# Reshaping a minibinder against a fungal hydrophobic surface binding protein

The target was a hydrophobic surface binding protein from the fungal order Helotiales, or possibly one domain of it.

Target sequence: MVAIKNIFCFITAVTAATIYQRTPATILTDITTIDTNVNALTKAVDNYNGGFFDLLTVSSAESTLETSIKNAATDTANTSPLSSADSTNILNAINHLIPDIQQALDALVAKKTTFANAGVASTVEGDLANLKKETDTFGKNLLAISSSDVEPKLSATLSTIDNDFTNAEAAF

Starting sequence of the 63-residue minibinder: QSEKERIERALIQRFVRLHKRIRKLENKLEEDPDNEEAKEELEQAKRDMPALKEEMIEFELNQ

A model of the two together, with the target as the first chain:
Amino acid sequence: MVAIKNIFCFITAVTAATIYQRTPATILTDITTIDTNVNALTKAVDNYNGGFFDLLTVSSAESTLETSIKNAATDTANTSPLSSADSTNILNAINHLIPDIQQALDALVAKKTTFANAGVASTVEGDLANLKKETDTFGKNLLAISSSDVEPKLSATLSTIDNDFTNAEAAF
Amino acid sequence: QSEKERIERALIQRFVRLHKRIRKLENKLEEDPDNEEAKEELEQAKRDMPALKEEMIEFELNQ
């Protein structure tokens, strides 16, 4: 019997979704995933010498990082306001990202001439702008749910990250 | 050597153009989320990108 009917798996989790809003643990996992992908981008860029495989590795790492930032922004938009304790945990996780983000941005800037010689400098510049935009969206969503006692520290931390992106863009 | 470099640059230029097209379509959909033509064009471009990457890989492996 050819029993392959069109199975539209309607995930009727609407009622479950109202019970299972995203949690602070989901956001912490998303930040860990972002950090992994930031470090993968750094590695891909450090290994980039202008070849095809190097370019594909950089492109894949950049795309994976963008997706993880977008996922974090979406999950944060679906998370109820955070307690002070959960806000502090997320602030600490974001602070952990800062040196890894700077390292990735520095790696990109260090390879500017190599990208230019390969004809892809404008592509990398566009990717930087897009990564900054996605990161700003994630940061906005985090601020919107952060506790009032943590919000000023989180805002300052996110401004540091935004300035690092701006400096990298200016170097391109 | 010179022919290889010419083909590689042409393939990289195709990659750059396709990547730019994807970014342009994504920006368009951000401003006009209900643009069904742009949605279809973006989905096609996202399918074209893996195909182009496969062409680039195949070229390098056959050198």

The site was largely helical. At one end, target Phe52, Phe53, Leu55 and Leu56 formed a hydrophobic patch that met both binder helices. Farther along, the first helix crossed target Val120 and Thr123 and reached a polar region containing Glu62, Glu66, Asp127, Asn130 and Lys133.

All structures and effects on binding were computed, and none was tested by experiment. Each trial applied one or two swaps to the incumbent, the best binder design up to that point.

## Trial 1: Arg23Lys + Ile57Leu

The predicted interface for Arg23Lys + Ile57Leu was far worse than the incumbent's. On the first helix, Arg23 had formed salt bridges with target Glu62, Glu66 and Asp127 and rested against Asn130, whereas lysine only grazed Gly126. On the second, Leu57 retained target Leu56 but lost Phe53. Binder Asn27 also lost its hydrogen bond to target Lys133. These losses may have added up, but neither swap could be blamed separately, and both were discarded.

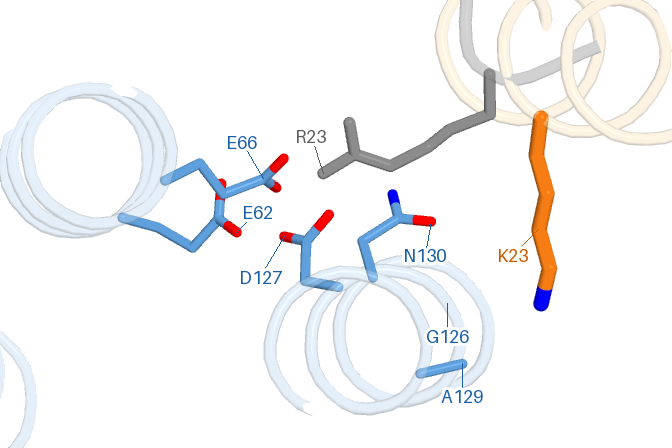
Arg23Lys, with the old side chain gray, the new one orange, and target residues including Glu62, Glu66 and Asp127 blue. Only one of the repeated predictions is pictured each time, with dashes for its possible hydrogen bonds; the description keeps to bonds found in a majority of the models.

## Trial 2: Asn27His + Glu60Asn

The modeled affinity of Asn27His + Glu60Asn seemed about the same as the incumbent's. His27 gave up the hydrogen bond to target Lys133, suggesting that this bond contributed little. Near the end of the second helix, Asn60 lay against target Phe52 and Phe53 as glutamate had. Neither swap was kept.

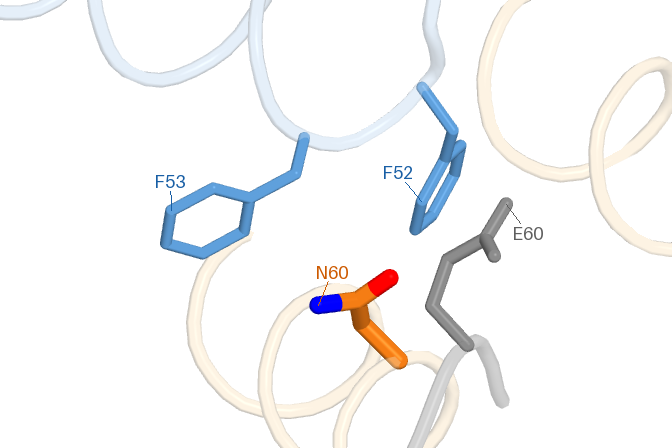
Glu60Asn beside target Phe52 and Phe53.

## Trial 3: His19Tyr

His19Tyr sharply reduced predicted binding and was rejected. Like histidine, tyrosine at this first-helix position touched target Thr123 and hydrogen-bonded to Asp127. Elsewhere, however, binder Phe15 and Lys53 lost their contacts with target Ser59, and binder Asn27 its bond to target Lys133. The larger ring may have shifted how the binder sat.

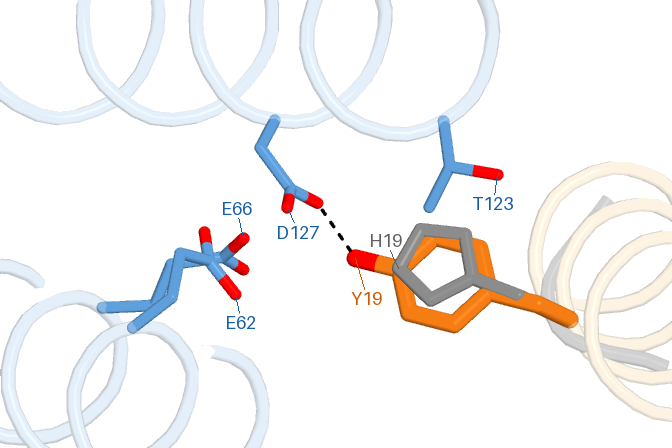
His19Tyr with target Glu62, Glu66, Thr123 and Asp127.

## Trial 4: Arg9Val

The computed interface for Arg9Val was roughly equal to the incumbent's. Neither side chain at this first-helix position made steady contact with the target, and arginine stayed.

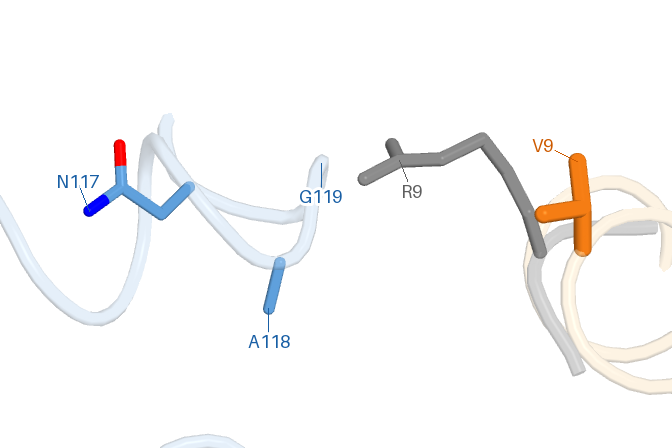
Arg9Val with target Asn117, Ala118 and Gly119.

## Trial 5: Glu8Lys + Arg23Trp

Glu8Lys + Arg23Trp appeared to match the incumbent in predicted affinity and was not adopted. Early in the first helix, Lys8 leaned on target Phe52 as glutamate had. Trp23 exchanged the arginine's salt bridges for a hydrogen bond to target Asn130. Binder Ile12 gained target Val120, while binder Phe15 lost target Ser59. The salt bridges were evidently replaceable in this combination, although one swap might have masked the cost of the other.

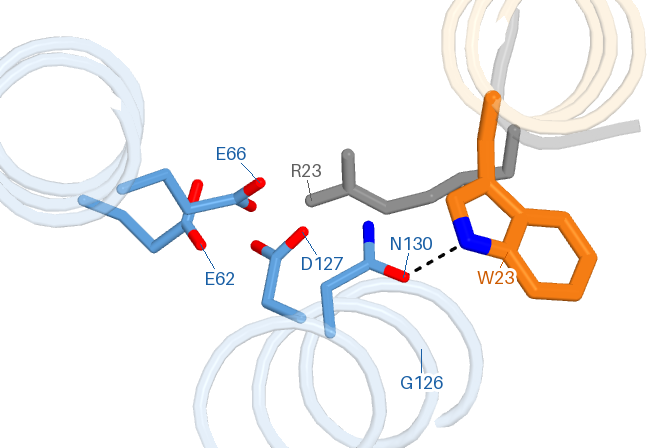
Arg23Trp with target Glu62, Glu66, Asp127 and Asn130.

## Trial 6: Leu11Arg + Arg23Phe

Leu11Arg + Arg23Phe greatly weakened modeled binding and was dropped. The binder could not be placed reliably on the target, so no new contacts could be read. Arginine put a charge where leucine had touched target Phe52, and phenylalanine offered no polar group to the acidic cluster. Either change, or both, could have been responsible.

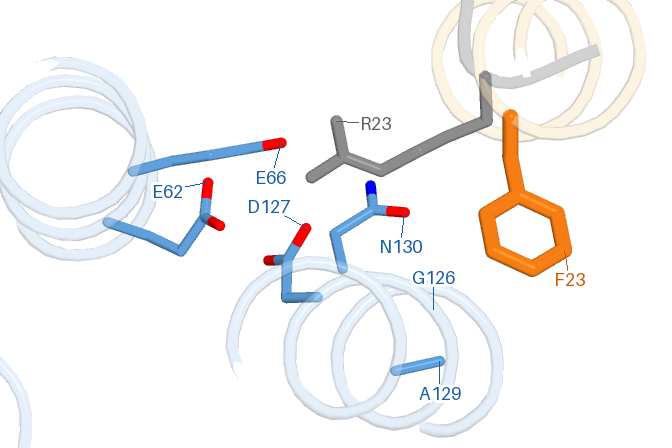
Arg23Phe with target Glu62, Glu66, Asp127 and Asn130.

## Trial 7: Glu26Tyr

The predicted interface for Glu26Tyr was worse than the incumbent's, so glutamate remained. Both residues merely brushed target Lys70, but with tyrosine present, binder Arg23, a helical turn away, lost its salt bridge to target Glu62. The ring may have disturbed its neighbor while adding little itself.

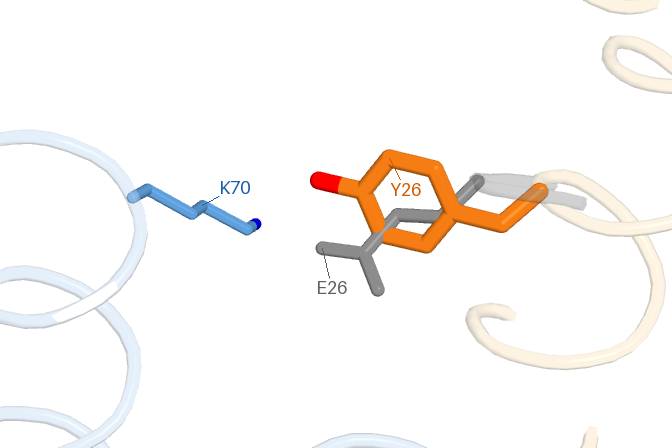
Glu26Tyr near target Lys70.

## Trial 8: Phe15Tyr + Glu60Asp

The computed affinity of Phe15Tyr + Glu60Asp was seemingly level with the incumbent's. On the first helix, Tyr15 preserved contact with target Leu55 and Ser59 and added a hydrogen bond to the serine. Asp60 still met target Phe52 and Phe53. The new bond may only have repaid the cost of taking a hydroxyl out of water. The pair was set aside.

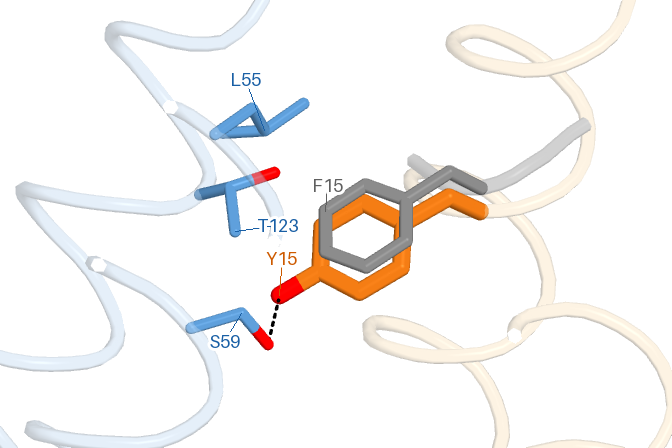
Phe15Tyr with target Leu55, Ser59 and Thr123.

## Trial 9: Glu8Arg

Glu8Arg strengthened predicted binding, and the variant became the incumbent. Arg8 still lay against target Phe52, while binder Ile12 gained target Gly119 and Val120. Binder Phe15 and Lys53 both lost target Ser59, so those contacts were apparently dispensable. Arginine's flat, positive guanidinium group may have suited the aromatic ring better than a carboxylate did. A similar benefit from Lys8 could have offset a cost of Arg23Trp earlier.

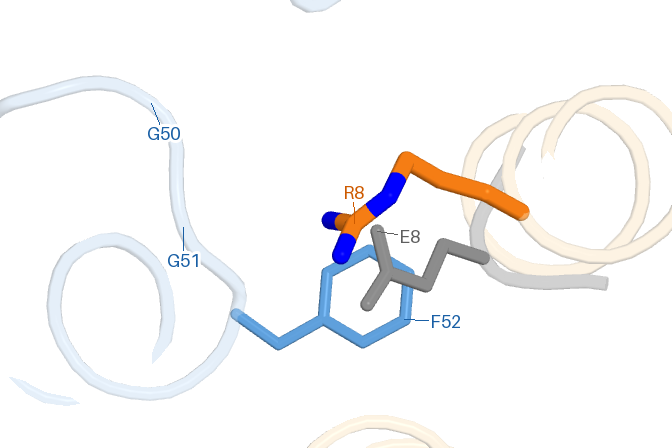
Glu8Arg beside target Gly50, Gly51 and Phe52.

## Trial 10: Asn27Asp

The modeled interface for Asn27Asp was about as good as the new incumbent's. The hydrogen bond to target Lys133 became a salt bridge, but such pairs often yield little where water competes for both charges. Asparagine was retained.

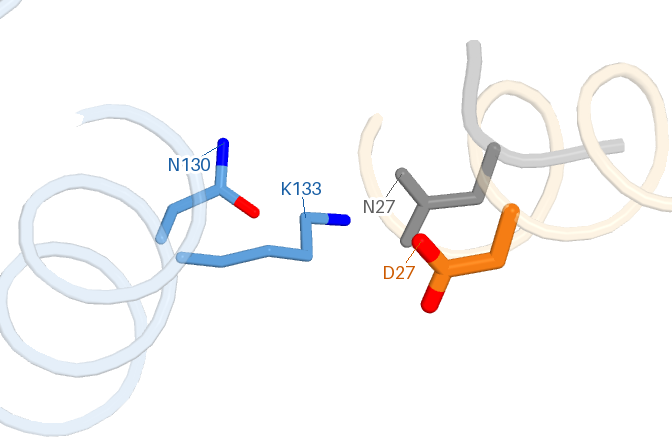
Asn27Asp with target Asn130 and Lys133.

## Trial 11: Phe15Trp + Lys53Glu

The predicted affinity of Phe15Trp + Lys53Glu was higher than the incumbent's, and both swaps were carried forward. Phe15 had been touching only target Leu55, whereas Trp15 also reached Leu56, Ser59 and Thr123. On the second helix, Glu53 rested on target Leu56 as lysine had, and binder Glu60 gained target Gly51. The broad indole, spanning two target helices, offered a plausible explanation, but its contribution was not separated from that of the charge reversal.

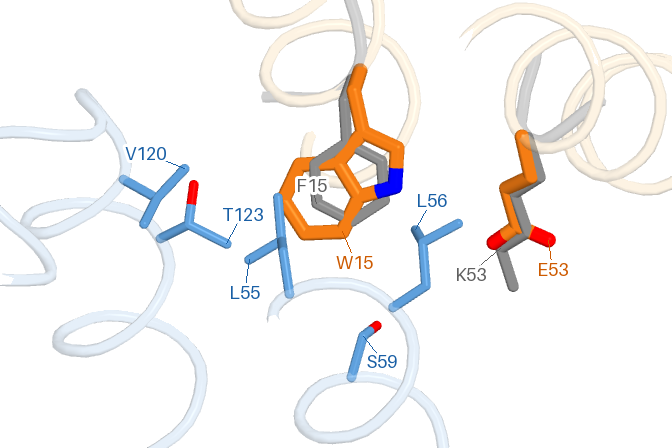
Phe15Trp + Lys53Glu with target Leu55, Leu56, Ser59, Val120 and Thr123.

## Trial 12: Arg47Ala + Glu60Asp

Arg47Ala + Glu60Asp left expected binding essentially unaltered and was not kept. Position 47 on the second helix had no steady target contact with either residue. Glu60 had hydrogen-bonded to the backbone of target Phe52, and Asp60 bonded to the backbones of both Phe52 and Phe53. That gain may have been balanced by aspartate's loss of target Gly51 and binder Ile57's loss of target Phe53.

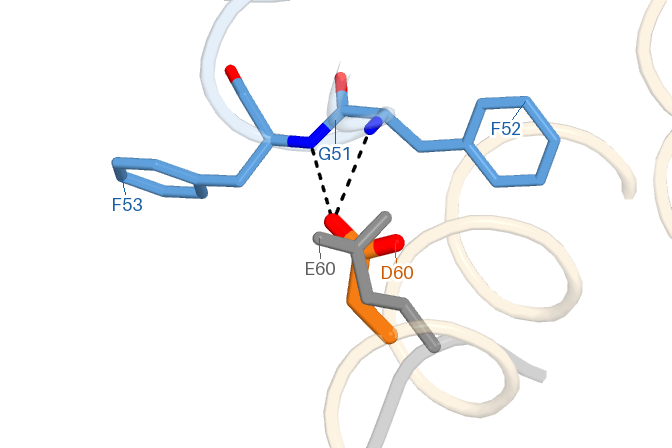
Glu60Asp with target Gly51, Phe52 and Phe53.

## Trial 13: Glu53Phe + Glu60Val

The computed interface for Glu53Phe + Glu60Val was worse than that of the incumbent, which stood. The new phenylalanine spread from target Leu56 onto Leu55 and Ser59, while binder Trp15 lost Leu56 and Ser59, as though the rings competed for one surface. Val60 touched target Phe52 and Phe53 but gave up the backbone hydrogen bond. Binder Glu26 also approached the like-charged target Glu66, although binder Glu30 moved clear of target Glu134. Either swap could have caused the decline.

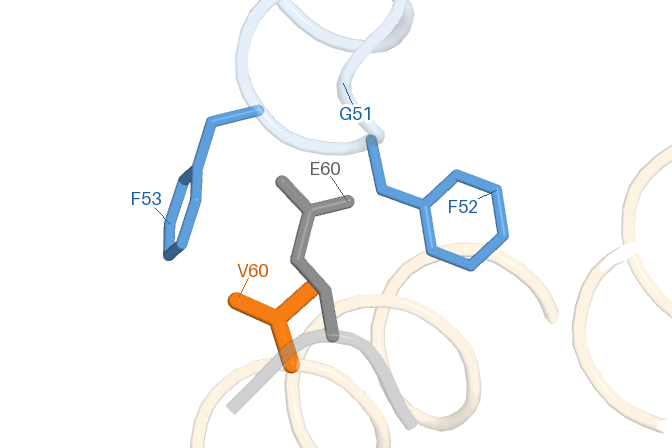
Glu60Val with target Gly51, Phe52 and Phe53.

## Trial 14: His19Lys + Lys20Arg

His19Lys + Lys20Arg seemed to have much the same modeled affinity as the incumbent and was passed over. Lys19 stayed against target Thr123 but hydrogen-bonded to Ser59 in place of Asp127. Arg20 skimmed target Ser122, where lysine had made no steady contact. Binder Arg23 lost its bridge to target Glu62, which suggested that the same loss did not fully explain the Glu26Tyr result.

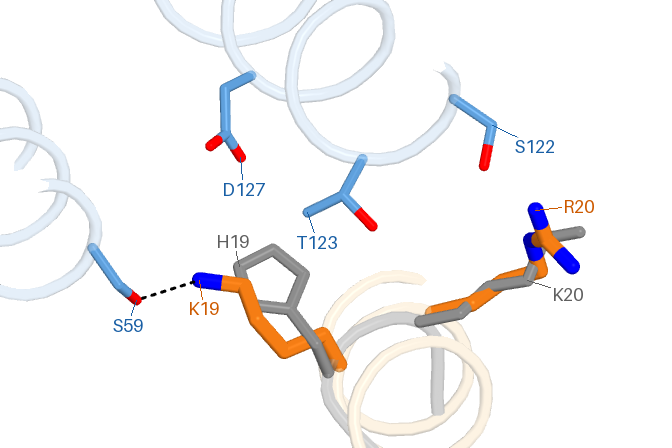
His19Lys + Lys20Arg with target Ser59, Ser122, Thr123 and Asp127.

## Trial 15: Asn35Asp

Asn35Asp made no appreciable difference to predicted binding and was not retained. This position lay in the loop between the binder's helices, where neither residue engaged the target.

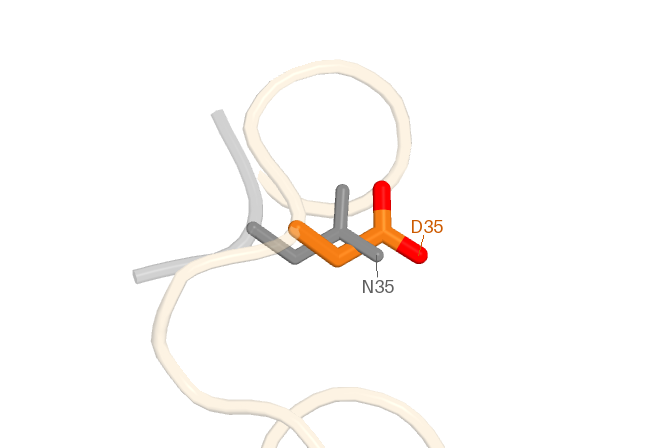
Asn35Asp, with no target residue near enough to be drawn.

## Trial 16: Glu60Tyr

The predicted interface for Glu60Tyr was far worse than the incumbent's, and the swap was rejected. Glutamate had nestled against target Gly51 and Phe52 and bonded to the latter's backbone, whereas tyrosine made only glancing contact with target Phe53. The ring was probably too bulky for a niche that had accepted smaller polar side chains.

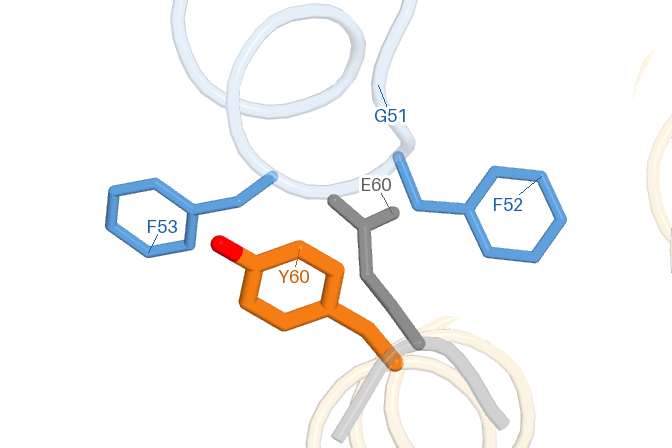
Glu60Tyr with target Gly51, Phe52 and Phe53.

## The final design: Glu8Arg + Phe15Trp + Lys53Glu

The best design overall carried Glu8Arg + Phe15Trp + Lys53Glu. Its interface was modeled with confidence, and its predicted binding was far better than that of the starting design.

Final sequence: QSEKERIRRALIQRWVRLHKRIRKLENKLEEDPDNEEAKEELEQAKRDMPALEEEMIEFELNQ

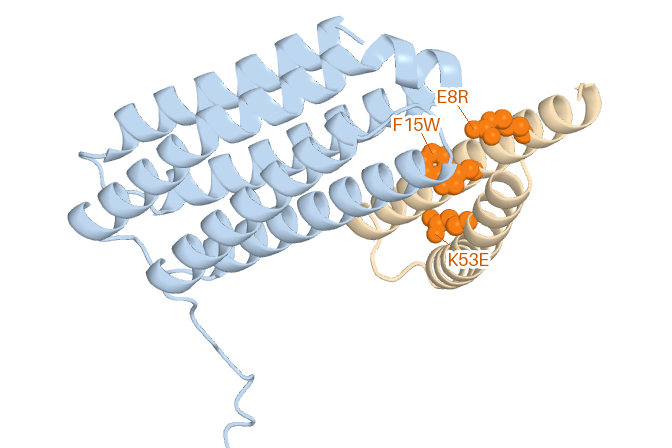
The final complex, with the target pale blue, the binder pale orange, and the side chains from Glu8Arg + Phe15Trp + Lys53Glu as orange spheres.

## What the target wanted from a binder

The predictions favored close coverage of the hydrophobic patch. Binder Arg8, Leu11, Ile12, Met56 and Phe59 surrounded target Phe52, while binder Ile57 covered target Phe53 and Leu56. Most of these side chains were nonpolar, but arginine at position 8 was the only swap to help on its own. Tryptophan at 15, paired with glutamate at 53, extended the coverage to target Thr123.

At binder position 60, the models favored a modest polar side chain near the target backbone: glutamate served, and aspartate and asparagine were tolerated in paired swaps. Position 19 suited histidine, or lysine alongside Arg20. Arginine at 23 complemented the target's acidic cluster, and of its replacements only tryptophan, together with Lys8, held level. Binder positions 9, 27, 35 and 47 seemed indifferent to the swaps tried.

The predictions argued most directly against tyrosine at binder positions 19 and 60 and, less strongly, at 26. They also disfavored Arg23Lys + Ile57Leu, Leu11Arg + Arg23Phe and Glu53Phe + Glu60Val, each judged only as a pair. Added bulk appeared most useful where it reached more target surface without displacing its neighbors.